Student: The site on this ArsR family transcriptional regulator from Halorubrum has a lone phenylalanine, on a strand rich in valine and leucine, and a minibinder is modelled against it.

Target: MPTAFPYRTPIDHTPRERSNIVVDHEQPSDVLQTVSSDTAQQILATLDDEPATTSDIAEATGTSTQNAKYHLDRLCEVDLVEAVDTWYSRKGTEMTVYALSVEELVVQFGDSISKTQR

Starting binder: SDEEAFEAVLRELEGLKGPFTLRFPLRPGSLSDDEKLAQYFMLKALDAFLEAVARLRRQGLSEAEARRRAVEEAQAEIRRRFRRFLRRKAAQ

Predicted starting complex, target first:
Amino acid sequence: MPTAFPYRTPIDHTPRERSNIVVDHEQPSDVLQTVSSDTAQQILATLDDEPATTSDIAEATGTSTQNAKYHLDRLCEVDLVEAVDTWYSRKGTEMTVYALSVEELVVQFGDSISKTQR
Amino acid sequence: SDEEAFEAVLRELEGLKGPFTLRFPLRPGSLSDDEKLAQYFMLKALDAFLEAVARLRRQGLSEAEARRRAVEEAQAEIRRRFRRFLRRKAAQ
């Protein structure tokens, strides 16, 4: 039986409505350092449409798979992206599938109660 | 225009001198080109701002003074980045 590889399965993944980050002046936010990079922002835009593998992301963003993996790992560490499945290449290599963990990043700074609207 | 979107970011950064809440859609498919550019520079500026506040607070400045100085530093940083962006765009 001929088999098409790589094999992609449908992903049933829905991001959380939003993530809140409360930043204080004593501890700089790793989230902002991570998300502000050019590559990270391009990765998030790629995952906007659908979950993707590291190699799909590298292709879409115009960077190496190693660099894409580095940024994906950091985005996972700060809970903006998560691994949601494994796909397999034509040669049987495992390919991790990533998706957005949240729909919106909310940054609040300066007190425990006050709000500045955007 | 790129210039108008960027100037709007500079104005928005003045709000960081006081308490703030900023929202960044991670699903940017509905954003206009101007909104995408503004979000890009705002994230760069916010990173620079928070790093500066932390540094200035460690040096002993009050939160209010640290925020004022950090806004100035963030604005200067993204002005430099925007000038590079325009030069790269013009060279294409």

Tutor: All structures and binding changes here are computed, not measured. Each mutant is compared with the working design, the best so far. Substitutions are always in the binder.

Student: Binder F20 and F49 touch target F109, and L43 touches target S36 and Q41. Is F20M, L43V, F49W beneficial, detrimental or neutral?

Tutor: Detrimental, by prediction. W49 adds target H25 and V43 adds V35, but M20 keeps only backbone bonding to F109. Losing that ring contact may matter, though no substitution is isolated.

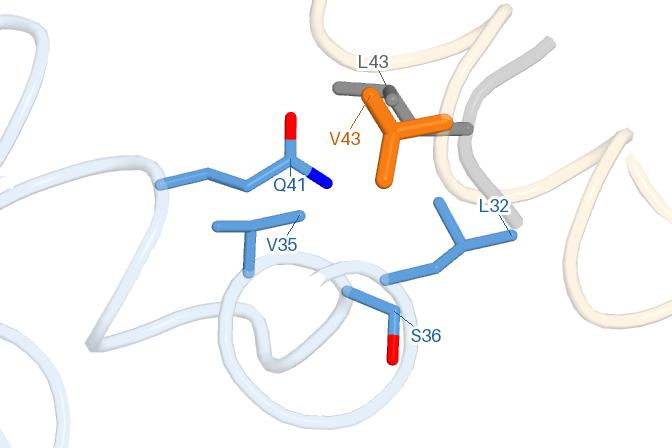
L43V near target L32, V35, S36 and Q41, with the old side chain gray, the new orange and target residues blue. In every panel, a dashed line is a polar contact in that particular model; the text follows the consensus of the predictions, so the two can differ.

Student: Binder F24 lies against target L105 and V107. With F20S, F24H, L43Q, does the binder become less sticky?

Tutor: Yes, far less in the prediction, and no reliable complex emerges. Polar replacements probably suit this greasy strand poorly.

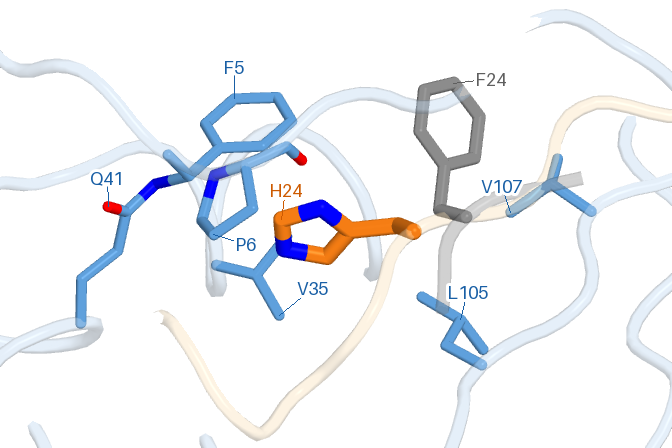
F24H near target V35, Q41, L105 and V107.

Student: Binder L26 touches target V102 to E104, G29 bonds to target D48, and L50 and R67 meet target F109. Does L26R, G29V, L50V, R67I make the association less stable?

Tutor: Yes, it is predicted to be much less stable. The binder shifts: R26 meets target P15, V50 keeps only target L32, and V29 and I67 have no lasting partner. Binder F20 now pairs with target V107, suggesting the strands slip out of register.

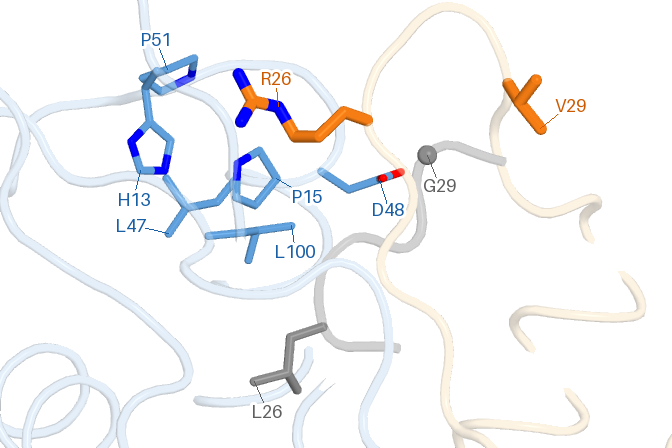
L26R and G29V near target P15, D48 and L100, with the old binder laid onto the new pose.

Student: Binder S30, in a loop, has no lasting target contact. Does S30G hurt or help?

Tutor: Neither, in the model. Glycine also stays clear of the target, so we keep the starting design.

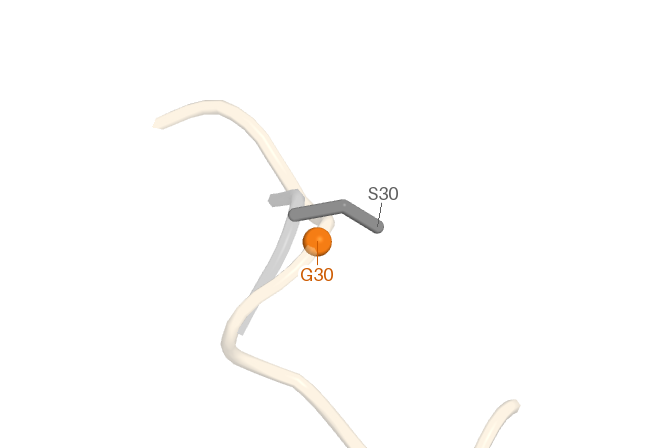
S30G, with no target residue close enough to draw.

Student: Binder L22 and F24 pair with the target strand, R23 forms a salt bridge with target E104, and R57 hydrogen-bonds to target H25. Does L22N, R23I, F24Y, R57Q make the binder stickier?

Tutor: No, predictions make it less sticky. The backbone pairing survives, but I23 cannot form the bridge, Q57 only grazes H25, and Y24 loses side-chain contact with target L105. Any of these could contribute.

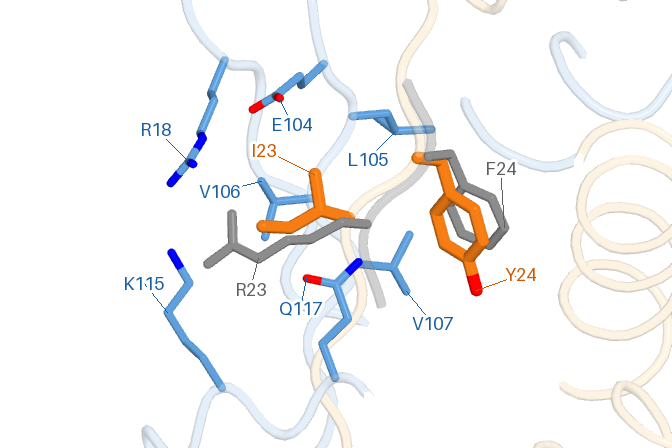
R23I and F24Y near target R18 and E104 to V107.

Student: Binder L46 rests against target L32 and V107. How would you label F24V, L43F, L46N?

Tutor: Strongly detrimental, as computed, with no trustworthy placement. Shrinking F24 and making L46 polar plausibly strips hydrophobic cover, while F43 may crowd the target helix.

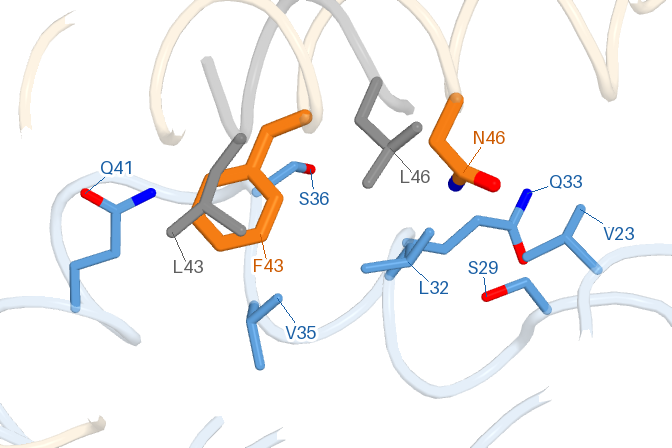
L43F and L46N near target L32, V35, S36 and Q41.

Student: Binder Y40 touches and hydrogen-bonds to target D38. Is the Y40F variant less sticky?

Tutor: No, it is predicted to be about equally sticky. The ring touches target D38 and Q41, so the hydroxyl seems dispensable. We leave it aside.

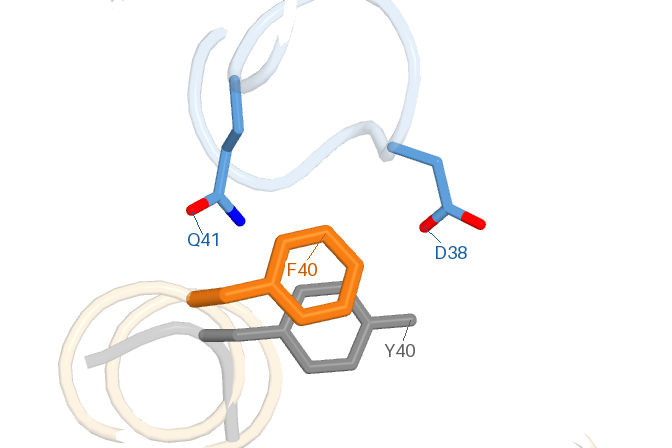
Y40F near target D38 and Q41.

Student: Binder A76, in the third helix, has no persistent target partner. Does A76E destabilize the association?

Tutor: No, modelled stability is about the same. The glutamate finds no partner either, and is not kept.

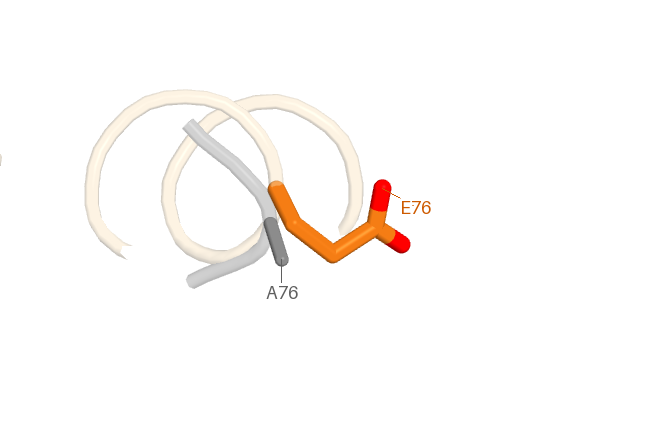
A76E, with no target residue within drawing range.

Student: Binder P28 sits against target A45 and D48. Does P28R hurt or help?

Tutor: It helps predicted binding, and gives the new working design. The backbone of R28 hydrogen-bonds to D48, and binder R27 gains a backbone bond with target E103. Replacing proline supplies an amide hydrogen and frees the loop, which may explain the gain; positive charge should also suit these acidic neighbors.

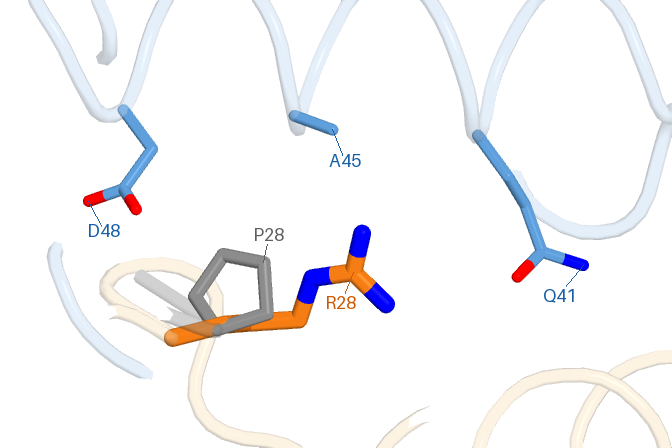
P28R near target Q41, A45 and D48.

Student: Binder R27 forms a salt bridge with target D48, G29 bonds there too, L43 meets the target helix, and R58 grazes target E26. Does R27M, G29V, L43N, R58Q make it stickier?

Tutor: No, far less sticky by prediction, with no dependable pose. Methionine cannot keep the bridge, and valine may strain the loop, but the causes cannot be separated.

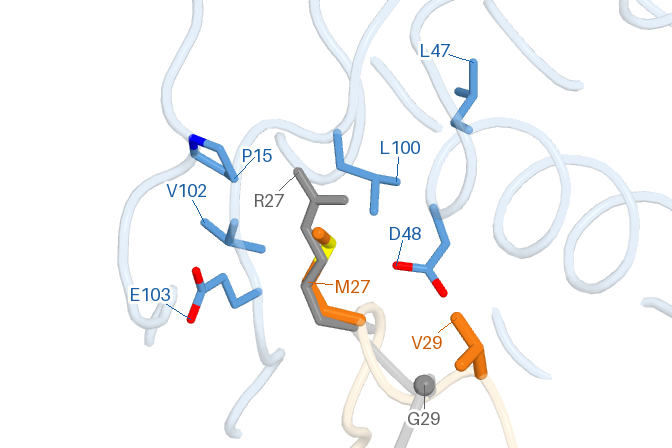
R27M and G29V near target D48, L100 and E103.

Student: Binder Y40 now touches target Q41 as well as bonding to D38. Which label fits Y40F on this background?

Tutor: Neutral, the predictions say. F40 touches both and bonds to Q41 through its backbone, perhaps offsetting the lost hydroxyl. The working design stays.

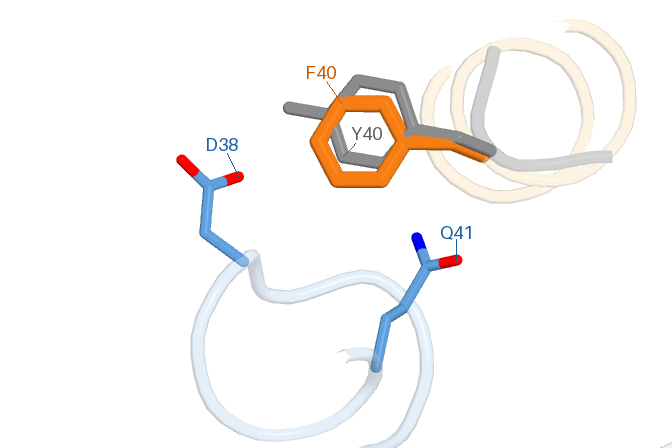
Y40F beside target D38 and Q41.

Student: Binder P19 grazes target F109 and G110, and P25 grazes target E103 and E104; F24 and Y40 sit as before. Does P19S, F24Y, P25R, Y40F reduce stickiness?

Tutor: No, it is predicted to be stickier, and all four carry forward. Y24 hydrogen-bonds to target Q41, which F40 also touches, and R25 forms a salt bridge with target E104. S19 remains peripheral, while binder L26 gains target L44 and L100. The new polar bonds may help, but F24Y also appears in an earlier losing mutant, so credit belongs to the combination.

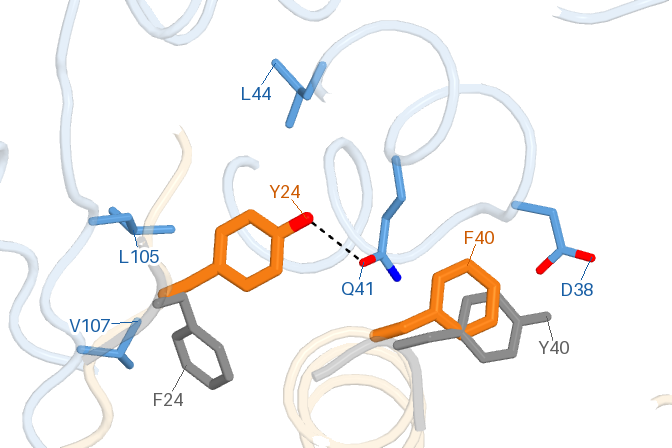
F24Y and Y40F near target D38, Q41, L105 and V107.

Student: Binder L16 touches target F109, L26 nestles among target L44, L100 and L105, F40 meets target Q41, and R67 bonds to target H25. Does L16Y, L26K, F40H, R67N make the association less stable?

Tutor: Yes, much less in the model, which finds no convincing arrangement. Burying lysine among leucines is probably costly, though the other substitutions may share the blame.

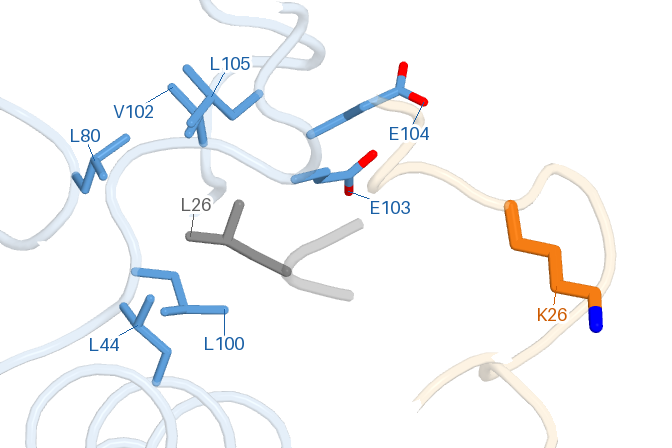
L26K near target L44, L100 and L105, with the variant laid onto the earlier design's pose.

Student: Binder G18 has no lasting contact, F20 meets target F109, and Y24 bonds to target Q41 and L105. Does G18Q, F20W, Y24P hurt or help?

Tutor: It hurts predicted binding greatly. Q18 stays unengaged and W20 touches target H25 and F109. P24 touches target V107 but loses both bonds, and binder L26 loses its backbone bond to target E103. Proline, lacking an amide hydrogen, likely disrupts the strand pairing.

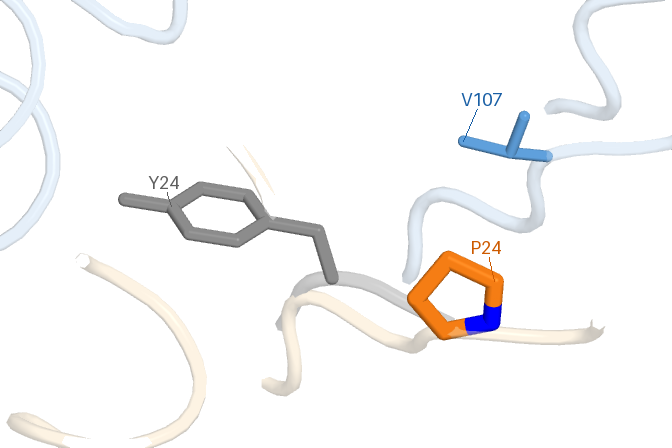
Y24P near target V107, with the old binder laid onto the new pose.

Student: Binder L22 pairs with target V107 through its backbone. Does L22F make it stickier?

Tutor: No, about equally sticky, as computed. F22 keeps that pairing without adding a contact, and we do not adopt it.

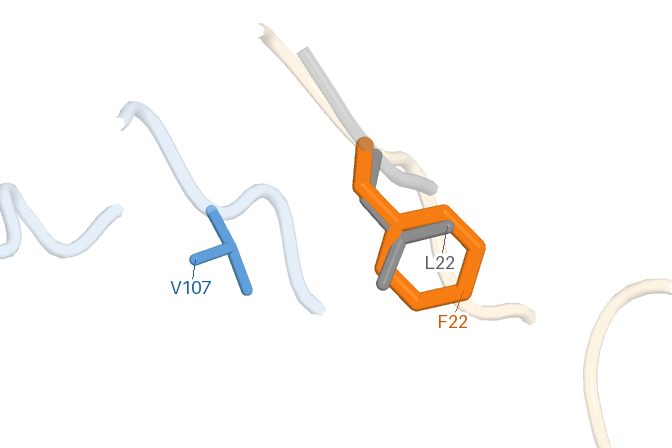
L22F near target V107.

Student: Binder R81 grazes target D38, with L22 and S30 as before. Is L22F, S30G, R81E beneficial, detrimental or neutral?

Tutor: Beneficial, by prediction, so all three stay. F22 still pairs with target V107, G30 and E81 make no lasting contact, and binder E63 gains a hydrogen bond to target S112. L22F and S30G are each neutral alone on earlier designs, hinting at R81E or a joint effect, but the contacts offer no clear explanation.

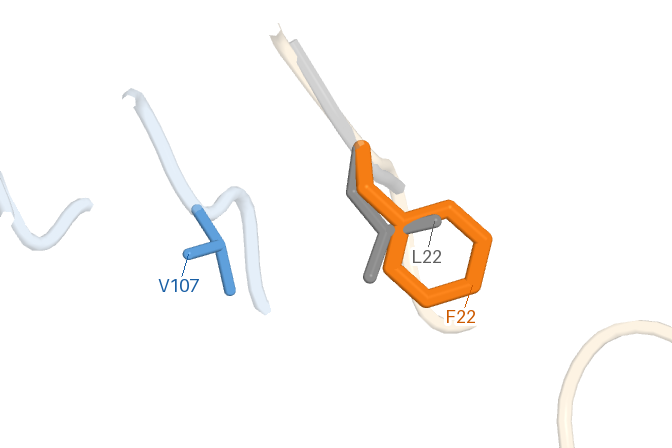
L22F beside target V107.

Student: Which design is best overall?

Tutor: That one, predicted to bind far better than the start: SDEEAFEAVLRELEGLKGSFTFRYRLRRGGLSDDEKLAQFFMLKALDAFLEAVARLRRQGLSEAEARRRAVEEAQAEIRREFRRFLRRKAAQ

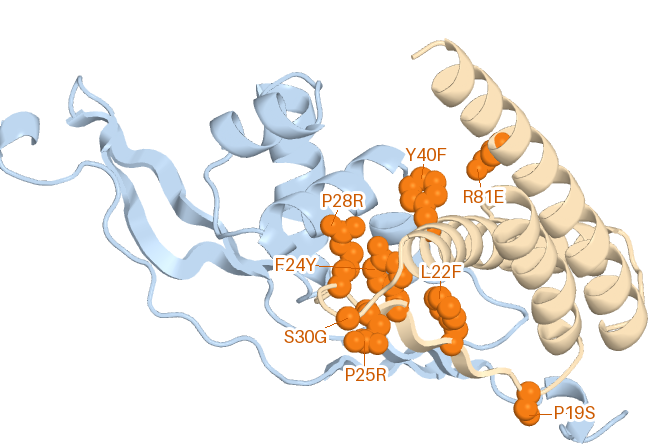
The final complex, target pale blue and binder pale orange, with side chains that differ from the start as orange spheres.

Student: What does this target want from a binder?

Tutor: The predictions favor a strand whose backbone pairs with target E103 to F109, with F20 against target F109, an aromatic residue at binder position 24, and L26 among the target's leucines. Hydrophobic helix residues L43, L46, F49 and L50 cover target V35, L32 and F109. Positive side chains meet the target's acids: R23 at E104, R27 and R28 at D48, and K44 at D38. Binder positions 22 and 40 have some latitude.

They favor avoiding proline at binder positions 24 and 28, positive charge at 26, valine at 29, and polar replacements at 20, 43 and 46. Apart from position 28, those warnings come from combined substitutions, so each remains an inference.